# Shaping a minibinder against ClpS

The target is ClpS, the bacterial adaptor of the ATP-dependent Clp protease: MSSDSPTSTVKPPDIKPEVAPPATNILPPFHVILHNDDVNDFGYVVMSLISVTPVREKHAVQITQVAHARGRSLVMTTHKERAELYRDRLRSRHLTATIEPAL

The starting binder is a miniprotein of 69 residues: DSEEEEKRMRKKIKKVLKIVEKEAKEKGITSRREIFILFLKYLAKAGSSPALYAIGIEMFEEFIEELEQ

In silico complex, binder last:
């Protein structure tokens, strides 16, 4: 009789809630990480931090100490584009810097 | 032992701060950031240990507060 097969196994889609309005914080945060190196002396690293980032003097020393002691140190957490800017600035000073998402 | 080493570092840093104060006055340097950069320049000549920098920052903070009243 009918070789037309009505396909009825497709469920109507569930009502999907409208995507929540963008939260005011839609920019995911990223960590800027300074890694230890044996090439640059302690003072140069501190100077570079205060020269190319908004990090204050005392914090710059702490960041450098932690990188020296533990191999890596958090410089700041900010949105992706700003984190990339500071990573690139630190790299321009011949420092080893990366970014990673903040959980 | 380590107490004597810390005293030695504090003496070095005190000498560095006197040099920094003199040069800052001679050159009219009043910016906290510029004075700190000058301090790092001279502190690097005194040594390279992380302890020297940690103690140095503490003493610099007291120094700069006294300059600002």
């Amino acid at each position: 009789m009918s070789s037309d097969s009505p396909t009825s196994t497709v469920k109507p889609p569930d009502i999907k809630p409208e995507v929540a309005p963008p939260a005011t914080n839609i920019l995911p945060p990223f960590h800027v990480i300074l890694h230890n190196d044996d090439v640059n002396d302690f003072g140069y690293v501190v100077m570079s931090l205060i020269s190319v980032t908004p990090v204050r003097e005392k914090h710059a020393v702490q960041i450098t100490q932690v990188a020296h002691a533990r191999g890596r140190s958090l410089v700041m957490t900010t949105h992706k584009e700003r984190a990339e800017l500071y990573r690139d600035r630190l790299r321009s000073r011949h420092l080893t810097a990366t970014i990673e998402p903040a959980l | 032992d380590s107490e004597e080493e810390e005293k030695r570092m504090r003496k070095k840093i005190k000498k560095v701060l006197k040099i920094v104060e003199k040069e800052a006055k001679e050159k009219g340097i009043t910016s906290r950031r510029e004075i700190f950069i000058l301090f790092l320049k001279y502190l690097a000549k005194a040594g390279s240990s992380p302890a020297l920098y940690a103690i140095g920052i503490e003493m610099f903070e007291e120094f700069i507060e006294e300059l600002e009243q």

The site on the target is mostly helical. One stretch supplies Phe42, Gly43, Val46, Met47, Ile50 and Ser51, with Asp41 in the loop just before it. Another supplies Glu57, Lys58, Val61, Gln65 and His68.

All structures and effects described here come from computation, and none has been measured at the bench. Each variant is compared with the parent sequence, meaning the best design up to that point.

## Helix 3 and the loop leading into it

Y53I replaces an aromatic residue in the binder's helix 3 with a branched aliphatic one. The starting design has no reliable placement on the target, so Tyr53 has no known partners. According to the structural model, Y53I decreases binding, and Tyr53 stays. The variant cannot be placed reliably either, which leaves no contacts to explain the difference.

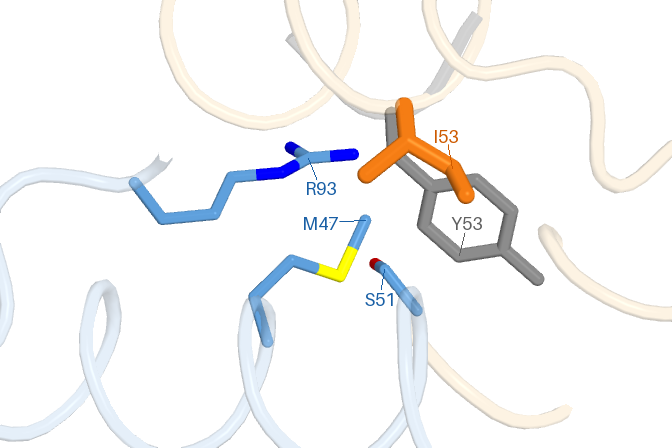
Y53I, with the old binder laid onto the new pose, shows the old side chain in gray, the new one in orange and target Met47, Ser51 and Arg93 in blue. Only one of the repeated predictions is pictured each time, with dashes for its possible hydrogen bonds; the description keeps to bonds found in a majority of the models.

S48N lengthens a small polar residue in the binder's loop, again one without assignable contacts. With S48N, the binder's predicted hold on the target tightens, and this variant becomes the parent sequence. The complex now has a defined arrangement, in which Asn48 rests against target Asp41 and hydrogen bonds to the backbone of target Phe42. The amide probably reaches a backbone group that the shorter serine cannot.

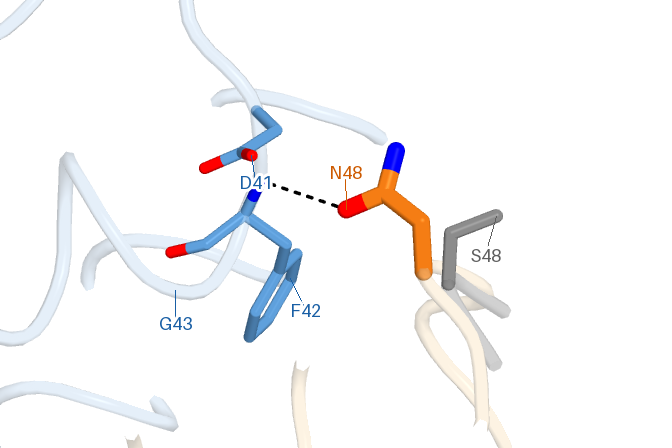
S48N is shown beside target Asp41, Phe42 and Gly43.

## Contacts along helices 2 and 3

F36N+N48H alters that loop residue along with binder Phe36, which lies in helix 2 against target Val46, Ile50 and Glu57. Under this variant, interaction with the target is predicted to be strongly disfavoured, so neither change is kept. The binder no longer has a dependable position. Losing a large hydrophobic contact could do this, as could disturbing the loop's hydrogen bond, and the two effects cannot be separated here.

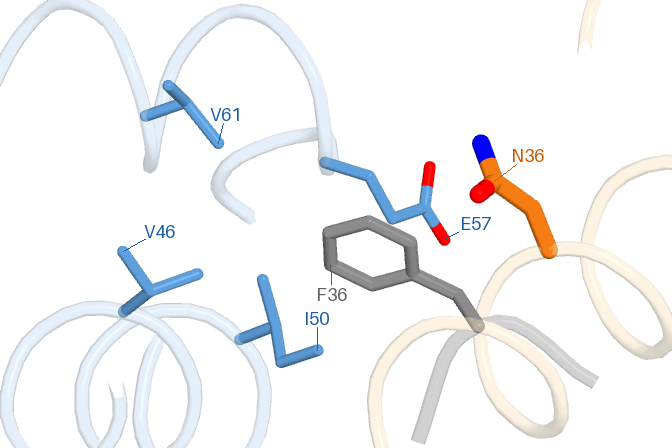
The F36N change is shown with target Val46, Ile50, Glu57 and Val61.

I37F enlarges a helix 2 residue that only grazes target Met47 and Ile50. On a quick computational pass, I37F seems to hurt binding, and the parent sequence stands. Phe37 does sit more fully against both residues, so the contacts alone do not explain the loss. The ring may be awkward to accommodate, a reminder that more contact need not mean a better fit.

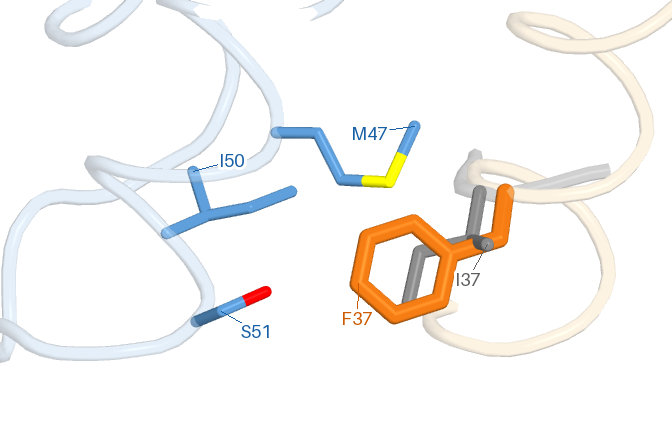
I37F is shown near target Met47, Ile50 and Ser51.

E61S shortens and neutralizes a helix 3 glutamate that just brushes target Lys58. Scoring E61S suggests poorer predicted binding, and it is set aside. The model is now unsure where the binder sits. A long acidic side chain may be useful near that lysine even with little direct contact, since opposite charges attract at a distance.

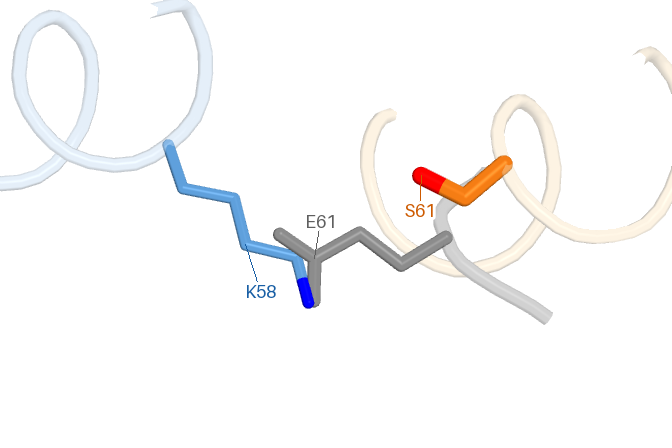
E61S is shown with target Lys58.

Y53M puts a flexible chain in place of the binder's tyrosine, which in the parent sequence lies against target Phe42 and Gly43. The structural model predicts a large decrease in binding, so Tyr53 remains. The variant has no settled position on the target. Glycine has no side chain and leaves its backbone exposed, and a broad, flat tyrosine plausibly covers such a spot better than methionine or isoleucine.

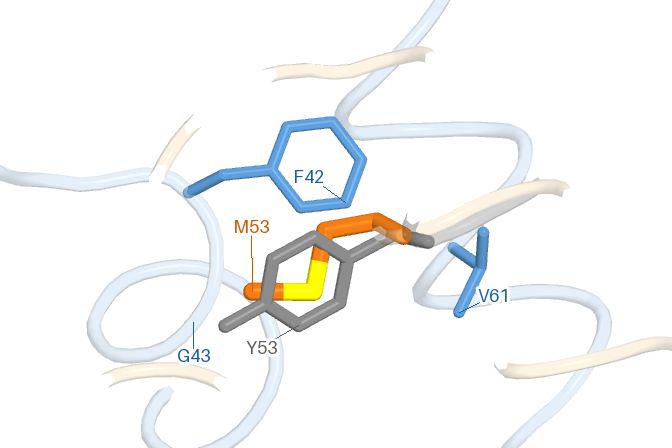
Y53M is shown with target Phe42, Gly43 and Val61.

P50I replaces the proline near the start of the binder's helix 3, which nestles against target Phe42 and His68. With P50I, the modelled hold loosens sharply, and the change is dropped. No trustworthy arrangement of the complex remains. Proline restricts its own backbone and suits the first turn of a helix, so isoleucine may keep the hydrophobic character while losing the shape.

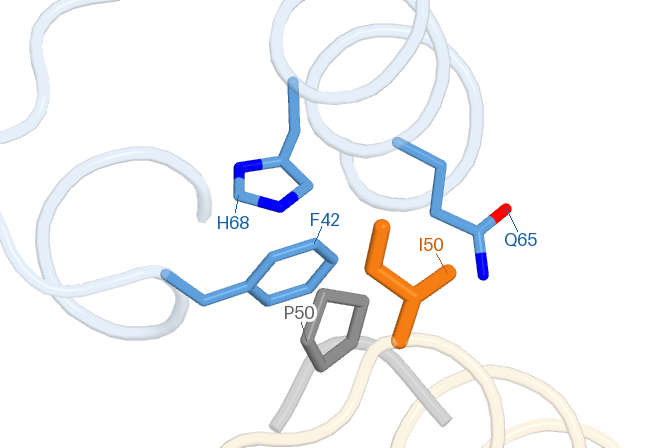
P50I is shown with target Phe42, Gln65 and His68.

P50F offers an aromatic ring to the same two partners of the proline, target Phe42 and His68. Under this variant, interaction is predicted to be disfavoured, though less severely than with isoleucine, and Pro50 stays. The binder's placement is again uncertain. Both results suggest that this spot needs proline's compactness and rigidity more than extra nonpolar surface.

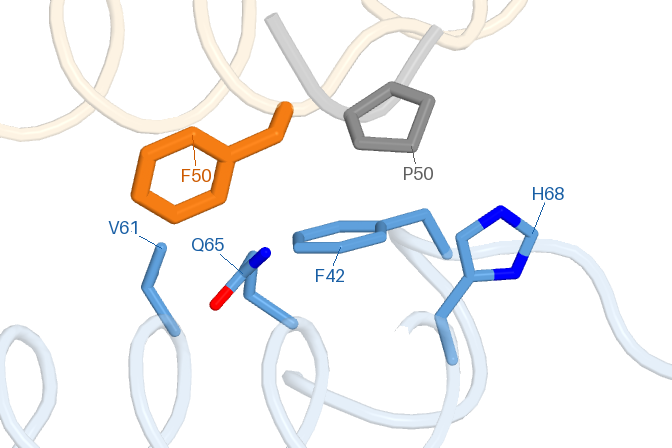
P50F is shown with target Phe42, Val61, Gln65 and His68.

## Polar contacts at the edges of the site

R32T removes the helix 2 arginine that forms a salt bridge with target Glu57. A quick look at the prediction suggests that R32T hurts binding, and it is not carried forward. Thr32 makes no lasting contact, and binder Arg33 takes over, lying against Glu57 and pairing with its charge. Meanwhile Arg33 gives up its hydrogen bond to the backbone of target Ile50, and binder Phe36 loses contact with target Val46 and Ile50. The substitute salt bridge appears to come at the expense of the neighbouring contacts.

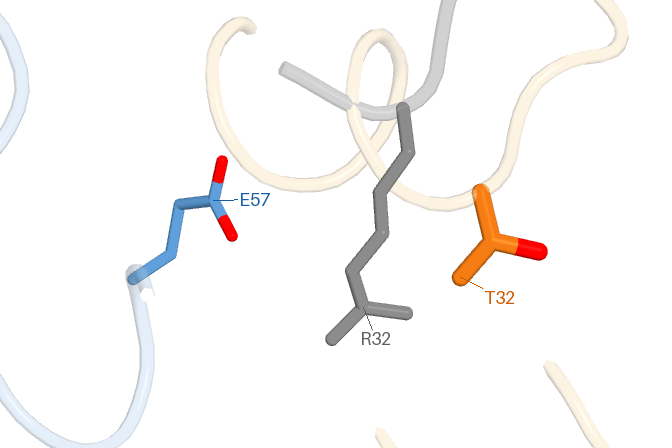
R32T is shown with target Glu57.

N48Y places a large ring in the binder's loop, where asparagine touches target Asp41 and bonds to the Phe42 backbone. The computed result points to much poorer binding, so Asn48 is retained. The binder loses its defined position. Set beside serine and histidine, tyrosine suggests that being able to hydrogen bond is not enough here, and that the polar group must be at the right distance and angle.

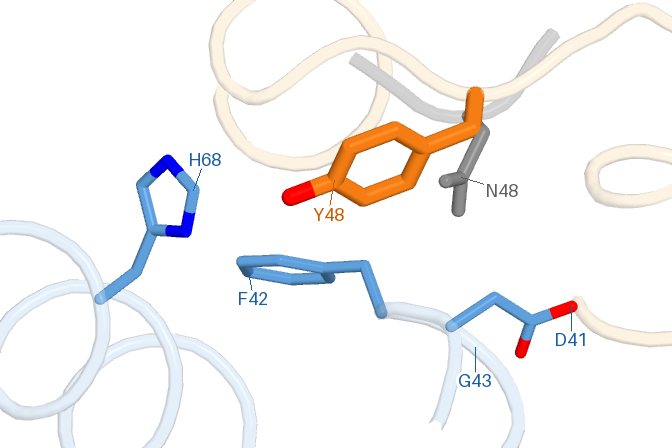
N48Y, with the variant laid onto the earlier design's pose, is shown near target Asp41, Phe42, Gly43 and His68.

E61N swaps the binder glutamate that lightly touches target Lys58 for a shorter, neutral amide. According to the model, E61N greatly decreases binding, and the parent sequence is unchanged. Once again the complex has no reliable geometry. Lost charge and reach could account for both this result and that of serine, although so slight a contact does not explain why asparagine fares worse.

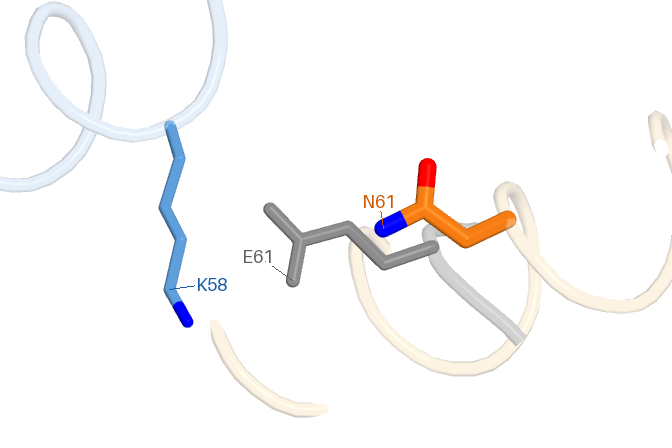
E61N is shown with target Lys58.

R33K keeps the positive charge of a helix 2 residue that hydrogen bonds to the backbone of target Ile50. With R33K, the hold is predicted to tighten, making this the new parent sequence. Lys33 preserves the hydrogen bond and also lies against Ile50. Its slimmer end may let the hydrocarbon part of the side chain settle onto the isoleucine while the amine reaches the backbone.

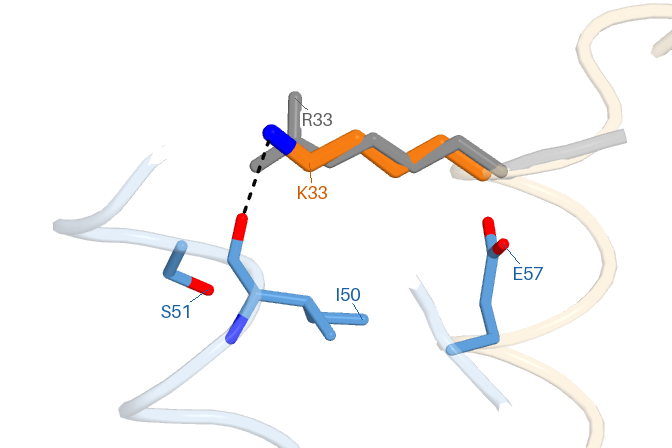
R33K is shown with target Ile50, Ser51 and Glu57.

## The binding face of helix 3

Y53F+E61D makes two conservative changes. Binder Tyr53, against target Phe42 and Gly43, loses its hydroxyl, and binder Glu61, at the fringe of target Lys58, loses one methylene. Under this variant, modelled interaction is strongly disfavoured, and both changes are discarded. The binder cannot be placed with any certainty. Keeping the ring and the charge is evidently not sufficient, but the cause could be the missing hydroxyl, the shorter acid or both.

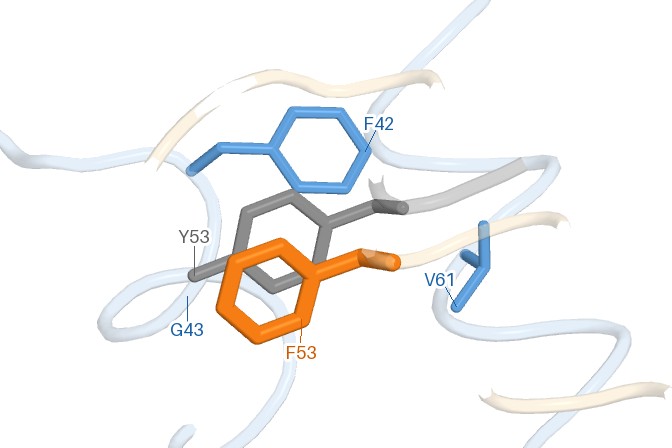
The Y53F change is shown with target Phe42, Gly43 and Val61.

I57Y introduces an aromatic residue where binder Ile57 meets target Glu57, Lys58 and Val61. At first pass the prediction is that I57Y helps binding, and it joins the parent sequence. Tyr57 touches the same three residues, so no new partner accounts for the gain. Its ring may cover the hydrocarbon stems of the glutamate and lysine more fully, with a hydroxyl that suits their polar surroundings.

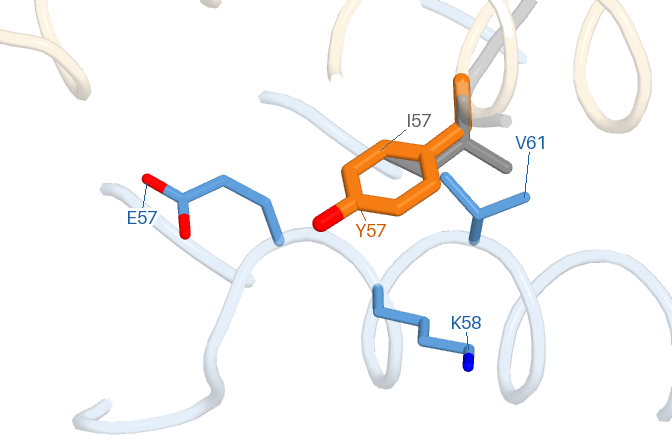
I57Y is shown with target Glu57, Lys58 and Val61.

## Helix 2 and positions away from the target

K33R restores arginine, now in the presence of binder Tyr57, where lysine both leans on target Ile50 and bonds to its backbone. Scoring K33R suggests weaker binding in the model, so Lys33 stays. Arg33 keeps the hydrogen bond but loses the packing. Seeing the same preference in both directions strengthens the inference that this packing is lysine's advantage.

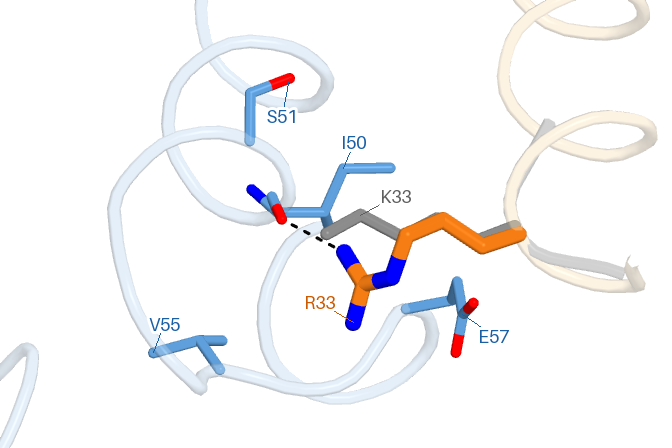
K33R is shown with target Ile50, Ser51, Val55 and Glu57.

R32L puts a hydrophobic side chain in place of the binder's salt bridge to target Glu57. The structural model indicates a steep decrease in binding, and Arg32 is kept. Leu32 makes only glancing contact with the glutamate. Like threonine, it has neither the length nor the charge to pair with the carboxylate, which probably explains why both fall short.

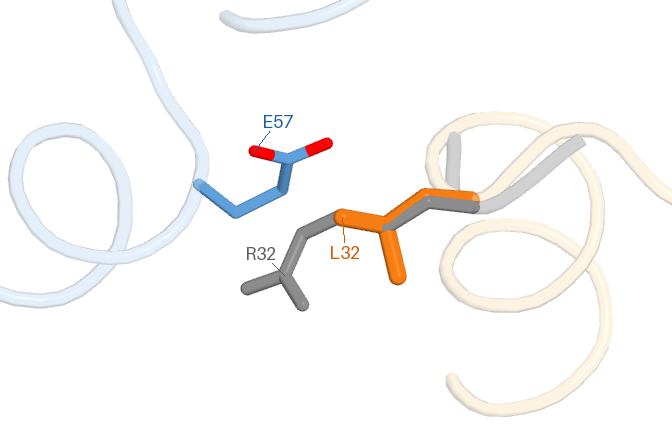
R32L is shown with target Glu57.

A46V+M59L changes binder Ala46 in helix 2 and Met59 in helix 3, neither of which has a persistent contact with the target. With this pair, the computed hold tightens, and both changes enter the parent sequence. Val46 and Leu59 make no steady contact either, so the interface offers no direct explanation. They may improve the binder's internal packing, but neither can be credited alone.

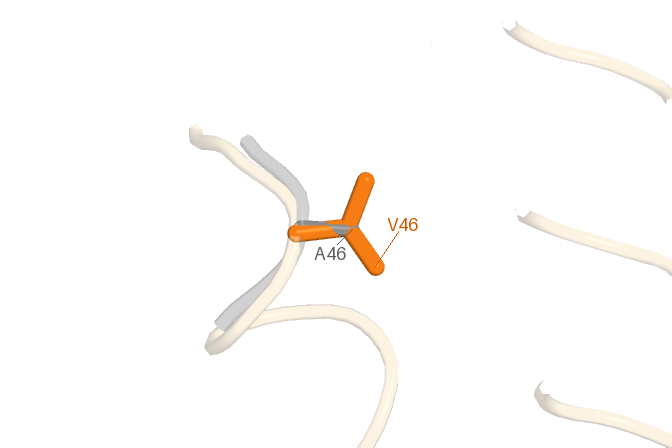
A46V is shown with no target residue close enough to be drawn.

## What ClpS wants from a binder

The best design overall carries R33K+A46V+S48N+I57Y+M59L: DSEEEEKRMRKKIKKVLKIVEKEAKEKGITSRKEIFILFLKYLAKVGNSPALYAIGYELFEEFIEELEQ

It is predicted to bind far better than the starting design, and its interface is modelled with confidence.

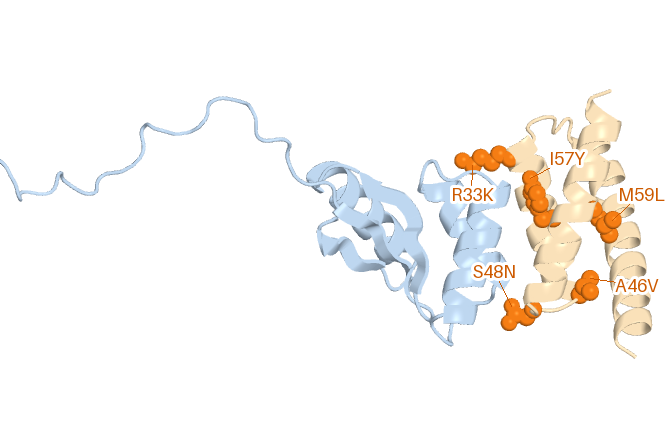
The whole final complex is shown with the target in pale blue, the binder in pale orange and the side chains that differ from the start as orange spheres.

The predictions favour a hydrophobic centre with well-placed polar contacts around it. On the binder's helix 2, Phe36, Ile37 and Leu40 together cover target Val46, Met47 and Ile50, although Leu40 is never varied and Phe36 only as part of a pair. Beside them, position 32 calls for a long, positive side chain to meet target Glu57. Position 33 does better with lysine than arginine, combining packing and a backbone hydrogen bond at target Ile50.

In the binder's loop, the preferred residue is Asn48, whose small amide bonds to the backbone of target Phe42. Helix 3 is best served by a compact Pro50, which touches target Phe42 and His68 and makes a backbone hydrogen bond to Gln65. The predictions also favour tyrosine at binder position 53, over target Phe42 and Gly43, and at position 57, against target Glu57 and Lys58. Binder Glu61 is worth keeping despite its slight contact.

The changes to avoid, on this computed evidence, are neutral residues at binder position 32, phenylalanine at 37, a bulky ring at 48, larger hydrophobic residues at 50, aliphatic chains at 53 and short neutral ones at 61.